# Mutating a helical minibinder against a family 2 glycosyltransferase

The surface covered by this 66-residue minibinder ran from a hydrophobic patch, past a glycine-rich loop and several acidic side chains, to a largely polar helix. It belonged to a glycosyltransferase family 2 protein from Enterobacteriaceae. All structures and outcomes described here were computed, and none has been checked at the bench.

Target sequence: MSKPKRIKRNAGKTKLLMCEGLTDKRFAECLKQLLVTRTTGFSIRIDEAGGGGPKSAILAAINHAGAFDKRVVFIDSDIPIPKDALSAARNNGIQVVQSKPYCLEGFLLRLTGYSNGIMDSQDAKDSFLRLHGLENVVTQVWYDKNITIAHIESVIRNPKHSCQTLMSELRDVFTVF

Starting binder: VLTPDQIRYLRQLLKRVRRRQRRRRRRRRAKGGDSDDDDDDEEDARRRQRQRNFIRLILRLLRQAA

Backbone model:
């Protein structure tokens, strides 16, 4: 007779993080490298929905073939999430995390000290490309240079920092099951 | 020379911009017409010009990859 079934509480716990687009995925991979340790107690799979909008990302998380104990979506905030997509996320226990202001590029601009007004998600993306360049925005080198543990912690500890709320939420995605 | 990831990022940007164009056109039709406020019309024109310039930038970068 073979051994009894596996104990799932420990090393079997898995979380899916479904990112709306490529830049979101690259940022999430940076955070995983910085925040996930051997003592975290669960693993995170980071995937990308292909940039089709908030409903598409939520559906990709719901329909992902893998067996995951928890599922999170990371999406822009510039377009309201359709009511039926919100209901589908709630019914499937999916946590929704939204990048602010407007999109990830807006968040990264604020995180890196850009203080000018941001008019919408297109303005954020255009400004980010102009300031940092296309060759940098999808590379590990840019994230390694601009995002560090010390910076993350200083943002989280500063209640007046515009990035505090989202950065705290993201830290919890990678450190709290 | 652009990497496959950079090309995919640009294509995702273009998809997002075009989705926003369609959403705004539907919103305007649902309202049944233009506002009488001249400030709104001038702001809309500047927004459309920025959008055209951004699309042109994306397309120029994609053509350079070919």
């Amino acid at each position: 007779m073979s051994k009894p079934k596996r104990i799932k509480r420990n090393a079997g716990k898995t979380k899916l993080l479904m990112c709306e687009g490529l830049t979101d995925k690259r940022f999430a991979e940076c955070l995983k490298q910085l925040l996930v340790t051997r003592t975290t107690g669960f693993s995170i799979r980071i995937d990308e929905a292909g940039g089709g909008g908030p409903k598409s990302a939520i559906l990709a998380a719901i329909n992902h073939a893998g067996a995951f104990d928890k599922r999170v979506v990371f999406i822009d905030s510039d377009i309201p999430i359709p009511k039926d997509a919100l209901s589908a996320a709630r019914n499937n226990g999916i946590q929704v995390v939204q990048s602010k202001p407007y999109c990830l590029e807006g968040f990264l601009l604020r995180l890196t000290g850009y203080s000018n007004g941001i008019m919408d998600s297109q303005d954020a993306k255009d400004s980010f490309l102009r300031l940092h360049g296309l060759e940098n925005v999808v590379t590990q080198v840019w994230y390694d240079k601009n995002i560090t543990i010390a910076h993350i912690e200083s943002v989280i500890r500063n209640p007046k920092h515009s990035c505090q709320t989202l950065m705290s939420e993201l830290r919890d995605v990678f450190t709290v099951f | 020379v652009l990497t496959p990831d950079q090309i995919r990022y640009l294509r995702q940007l273009l998809k997002r911009v075009r989705r926003r164009q369609r959403r705004r056109r539907r919103r305007r039709r649902a309202k049944g017409g233009d506002s009488d406020d001249d400030d709104d019309d001038e702001e809309d024109a500047r927004r459309r010009q920025r959008q055209r310039n951004f699309i042109r930038l994306i397309l120029r970068l994609l053509r350079q990859a070919a």

The binder's first helix supplied most of the interface, with Y9 against target T23, L129, L134, V137 and V138. From the second helix, F54 rested on target Q122, K125 and D126. Each step mutated the best design so far, called the reference, and was compared with it. Below, residues belong to the binder unless marked as the target's.

## Step 1: Q6F

Q6, early in the first helix, lay against target L134. With phenylalanine there, predicted binding was essentially unchanged. The ring reached target E135 as well, but L2 and L10 lost contact with target L134, so gains and losses may have cancelled.

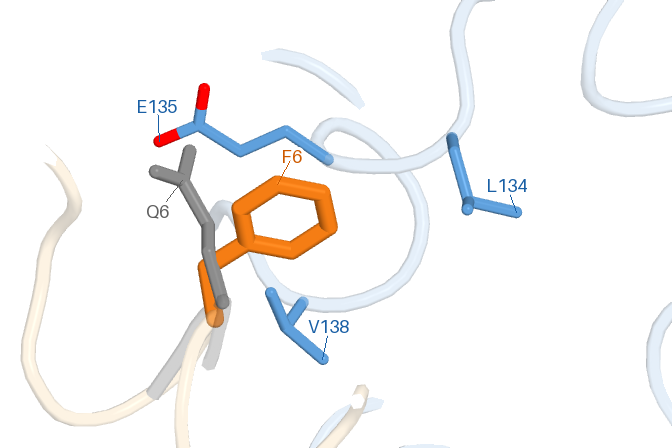
Q6F beside target L134, E135 and V138, with the old side chain in gray, the new one in orange and target residues in blue. Dashes in these pictures mark polar contacts in a single prediction; the description keeps to bonds found in a majority of the models.

## Step 2: D36A

D36 sat in the loop between the helices and made no lasting contact with the target. The alanine variant ranked about level with the reference. A36 also stayed clear of the target, which probably explains why removing the charge mattered so little.

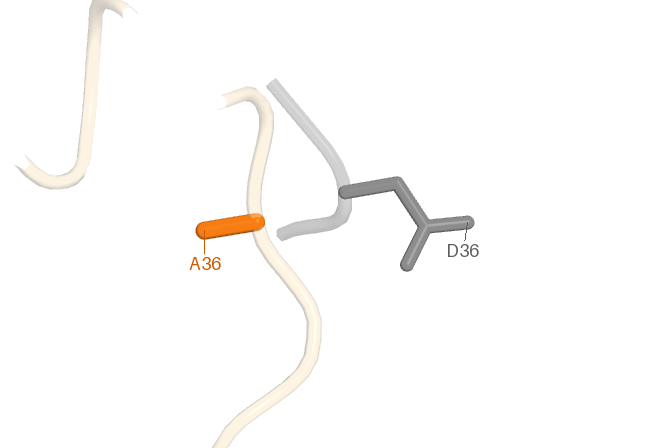
D36A, with the old binder laid onto the new pose and no target residue near enough to draw.

## Step 3: Q51K

In the second helix, Q51 rested on target Q122. The modelled interface deteriorated when it became lysine. K51 kept that contact, but the backbone hydrogen bond from neighbouring R50 to target Q122 disappeared, a possible source of the penalty.

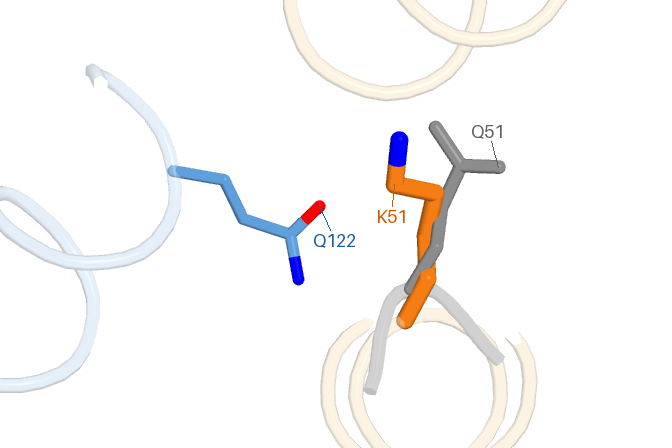
Q51K next to target Q122.

## Step 4: Q6W/R19H

Q6 touched target L134, while R19, further along the first helix, lay against target G52 and hydrogen-bonded to the backbone of target G51. The double mutant ranked far worse. W6 still met target L134, but H19 left the glycine-rich loop for target I79, and L2 and R50 lost contacts too. Histidine may have been too short to replace arginine, though the bulky tryptophan could share the blame.

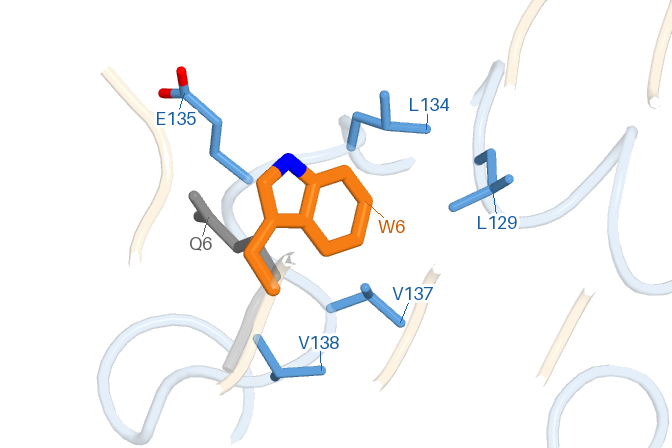
Q6W among target L129, L134, E135, V137 and V138.

## Step 5: R8W/R19T

R8, in the first helix, leaned on target L22 and formed a salt bridge with target E48, close to the like charge of target R26; R19 held the glycine-rich loop. Replacing both was predicted to destabilize the complex severely. W8 lay over target L22, G50 and G51, T19 found no steady partner, and Q12 lost its hydrogen bonds. The loss of this polar network was the likely cause, although the two mutations could not be separated.

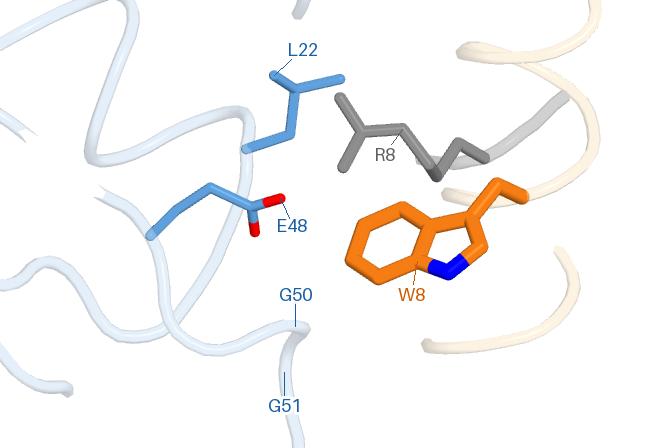
R8W with target L22, E48, G50 and G51.

## Step 6: Q12W

From the first helix, Q12 hydrogen-bonded to target E48 and to the backbone of target L22 and G50. Tryptophan reduced predicted binding. It touched target G51 and K125 but made none of those bonds, suggesting that extra surface was a poor substitute for an amide able both to donate and to accept hydrogen bonds.

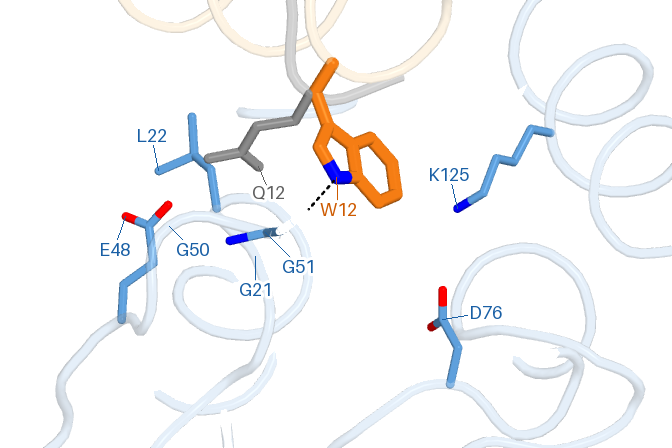
Q12W amid target L22, E48, G50, G51 and K125.

## Step 7: R23V

R23, later in the first helix, only grazed target I79 and P80. Valine made no appreciable difference to the ranking, so the starting design remained the reference. V23 had no steady target contact, and although contacts shifted elsewhere along the helix, the arginine had apparently contributed little.

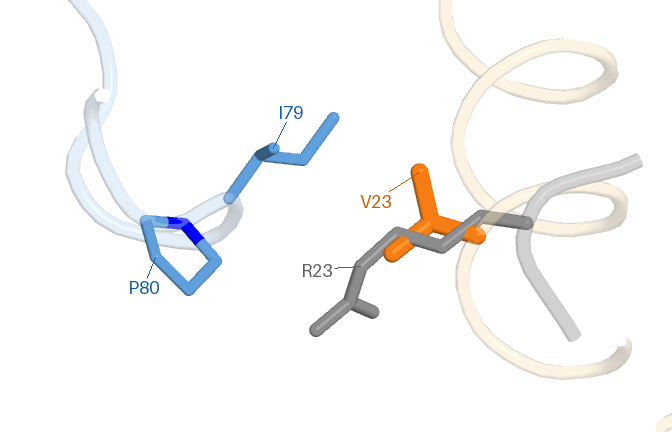
R23V near target I79 and P80.

## Step 8: R16S

R16, midway along the first helix, formed salt bridges with target E20 and D76 but also pressed against the positively charged target K125. Serine improved the modelled interface, and this variant became the reference. S16 scarcely reached target K125, while R19 gained contact with target G53, and R20 met target I79 and hydrogen-bonded to target S121. Relief of crowding and charge repulsion may have let these neighbours settle, outweighing the lost salt bridges.

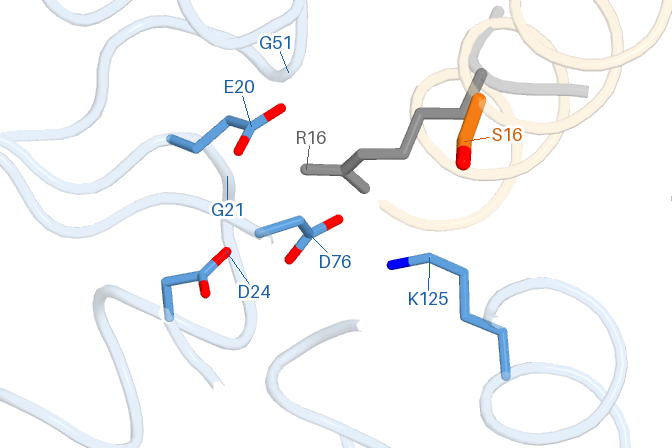
R16S with surrounding target residues, including E20, D76 and K125.

## Step 9: Q6R

In the new reference, Q6 still rested on target L134. The arginine variant ranked worse, even though R6 added contact with target E135 and a hydrogen bond to its backbone. R19 came away from target G53, but the contacts gave no clear explanation.

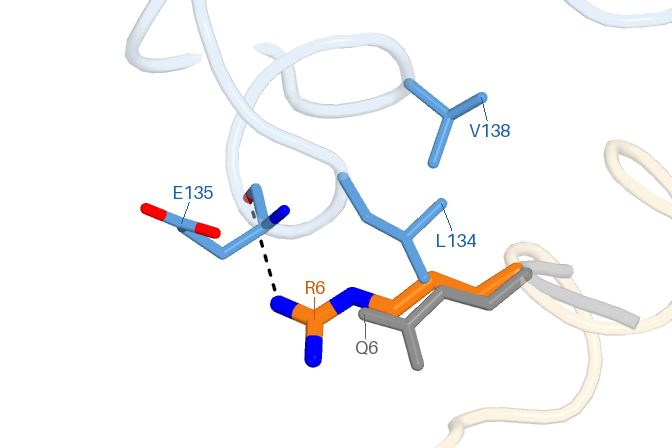
Q6R beside target L134, E135 and V138.

## Step 10: Q12E/L61F

Q12 hydrogen-bonded to target E48 and the backbone of target L22, while L61, in the second helix, brushed target L129. Together the mutations reduced predicted binding. E12 kept the backbone bond but now faced target E48 with a like charge; F61 reached target L134 as Y9 lost contact with it. Either repulsion or disturbed packing could have outweighed the hydrogen bonds that Q6 gained to the target backbone.

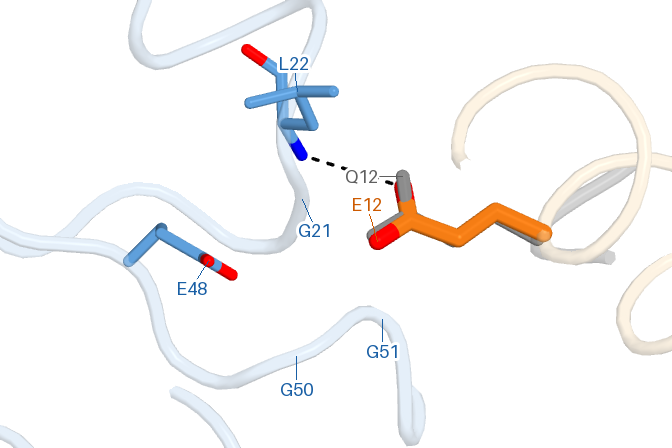
Q12E with target G21, L22, E48, G50 and G51.

## Step 11: Q6M

Methionine replaced Q6 at its contact with target L134. Predicted binding stayed about the same, and the mutation was not kept. M6 touched target L134 and E135 without disturbing other contacts, so a flexible nonpolar chain seemed acceptable here but brought no evident advantage.

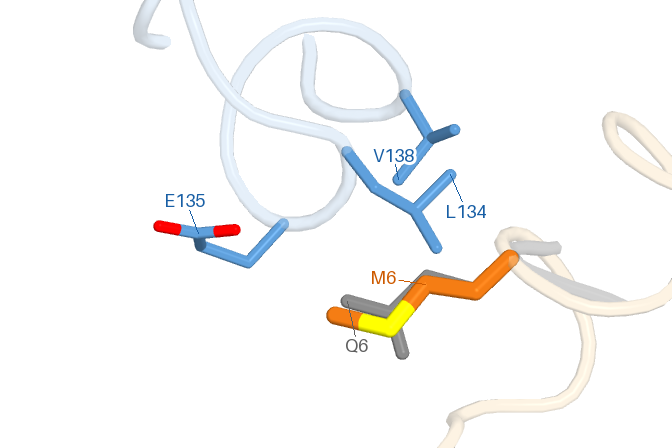
Q6M against target L134, E135 and V138.

## Step 12: F54L

F54 spanned target Q122, K125 and D126. With leucine, the modelled interface was neither clearly better nor worse, and the reference stood. L54 retained target Q122 and D126, while R50 picked up target D123, suggesting that a smaller hydrophobic side chain could do much of the ring's job.

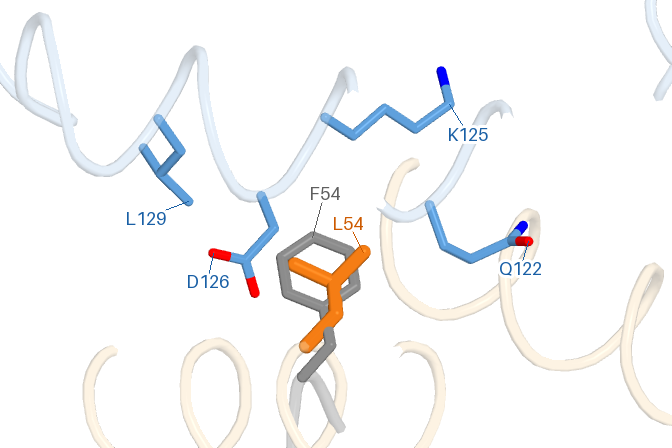
F54L facing target Q122, K125, D126 and L129.

## Step 13: D38P/Q51Y

Both positions lay in the second helix, where D38 had no steady target contact and Q51 by now only skimmed target Q122. The pair was predicted to stabilize the complex and was carried forward. Y51 settled against target Q122, R50 gained a hydrogen bond to that residue, and R20 packed against target S121, although Y9 lost its bond to target E105. The broad tyrosine ring offered a plausible explanation, but an effect of proline on the helix could not be excluded.

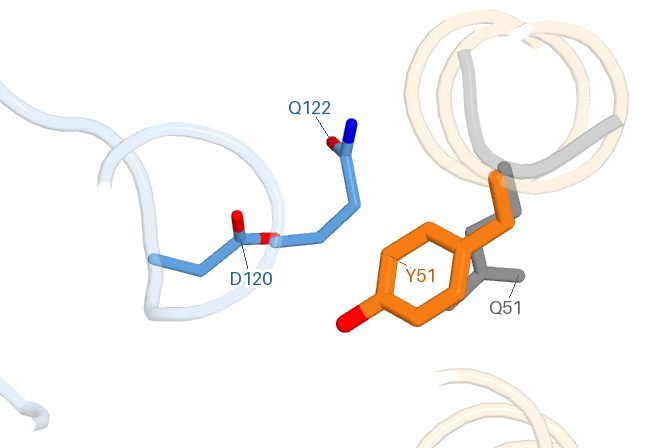
Q51Y beside target D120 and Q122.

## Step 14: R8P/Y9K/R20W/R23M

Along the first helix, R8 paired with target E48, Y9 covered the hydrophobic patch, R20 formed salt bridges with target D76 and D78, and R23 touched target P80. This variant ranked far worse. It could not be placed reliably on the target, so its contacts were unknown. Proline within a helix and lysine facing a nonpolar patch were both chemically suspect, but no single mutation could be blamed.

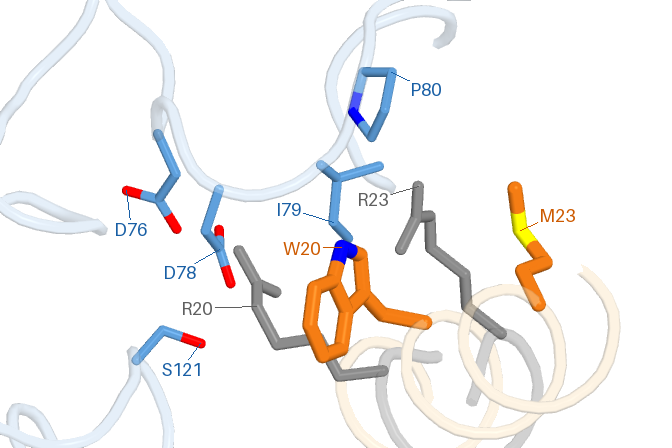
R20W/R23M laid onto the earlier design's pose, near target D76, D78, I79, P80 and S121.

## Step 15: Q6T/S16Y/V17L/L57F

Q6 lay on target L134; the other contacts were faint, S16 with target K125, V17 with target Q122, and second-helix L57 with target D126 and R130. The modelled interface deteriorated. T6 kept its partner, L17 packed against target Q122, and F57 had no steady contact. Y16 hydrogen-bonded to target D76, D78 and S121, but R20 lost its salt bridge to target D76 and R19 left target I79. Renewed bulk at position 16 may have competed with these arginines, though it was not tested alone.

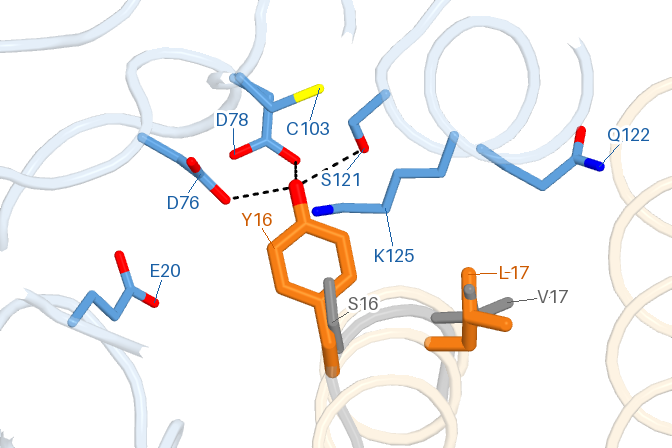
S16Y/V17L among target residues including D76, D78, S121, Q122 and K125.

## Step 16: R19K/L61E

R19 formed a salt bridge with target E20 and hydrogen-bonded to the backbone of target G51 and G52, whereas L61 hardly reached target L129. Predicted binding fell with this pair. K19 only brushed target G52 and G53, and E61 lay against target L134. Lysine probably could not reproduce arginine's spread of hydrogen bonds, and a carboxylate beside leucine may have added to the cost.

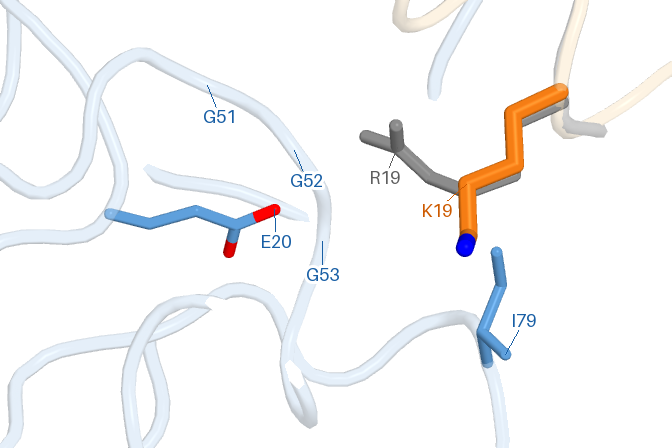
R19K near target E20, G51, G52, G53 and I79.

## Step 17: Q6M

Q6, still on target L134, was again changed to methionine, now in a reference carrying D38P/Q51Y. The ranking hardly moved, and glutamine stayed. M6 added target E135, D5 reached target V138 and Y9 recovered its hydrogen bond to target E105, gains perhaps offset by L2 leaving target L134.

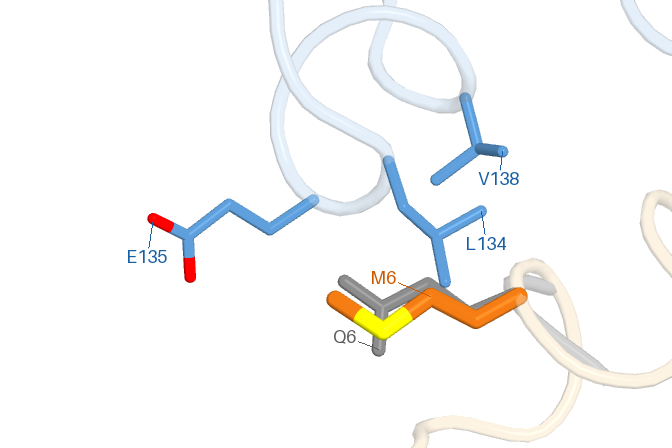
Q6M with target L134, E135 and V138.

## Step 18: L2Y/Q6M/R23Y/R24N

L2, in the N-terminal loop, shared target L134 with Q6; further along the first helix, R23 touched target P80 and R24 formed a salt bridge with target D120. The combination improved predicted binding and became the reference. Y2 and M6 both contacted target L134, the gains seen with Q6M in step 17 recurred, and Y23 covered target I79 and P80. N24 made no steady contact, and R20 lost its salt bridges. Better nonpolar packing may have compensated. Since Q6M alone had been neutral, the gain presumably needed at least one of the other mutations.

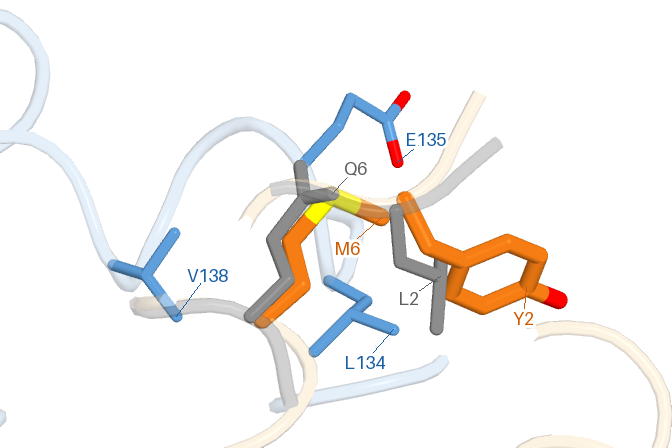
L2Y/Q6M beside target L134, E135 and V138.

## The design carrying L2Y/Q6M/R16S/R23Y/R24N/D38P/Q51Y

The best design combined the mutations of steps 8, 13 and 18. It ranked far better than the start, and its interface was predicted with confidence.

Final binder: VYTPDMIRYLRQLLKSVRRRQRYNRRRRRAKGGDSDDPDDDEEDARRRQRYRNFIRLILRLLRQAA

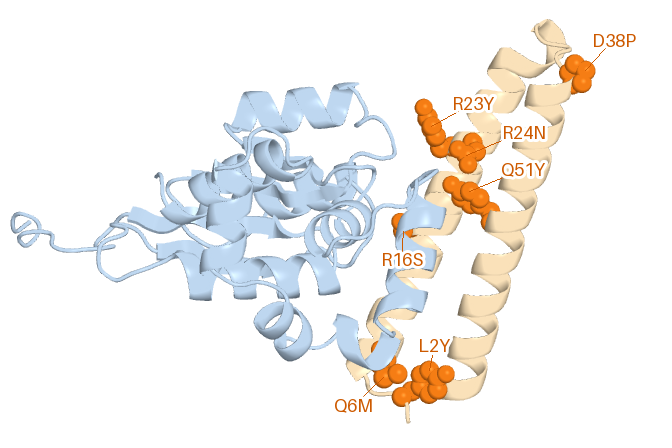
The whole final complex, with the target in pale blue, the binder in pale orange and side chains that differ from the start as orange spheres.

Around target L134, the predictions favored nonpolar or aromatic side chains, supplied by Y2, M6, Y9 and L10, although glutamine served about as well as methionine at position 6. Near target R26, E48 and the glycine-rich loop, they favored specific polar partners: salt bridges from D5 and R8, a neutral amide at position 12, and arginine at 19, which also reached target E20. Opposite target K125, a small residue at position 16 did best.

The preferred design also laid Y23 over target I79 and P80 and Y51 over target D120 and Q122, though neither tyrosine was tested alone. R50 and a hydrophobic residue at 54, either phenylalanine or leucine, completed the second helix's contact.

The predictions argued against arginine at 6, lysine at 51 and tryptophan at 12. Less directly, combined mutations cautioned against an acid facing target E48, bulk at 16, and replacing R8, Y9 or R19. Individual salt bridges were a poor guide, since predicted binding improved in steps that gave some up while nearby side chains gained packing.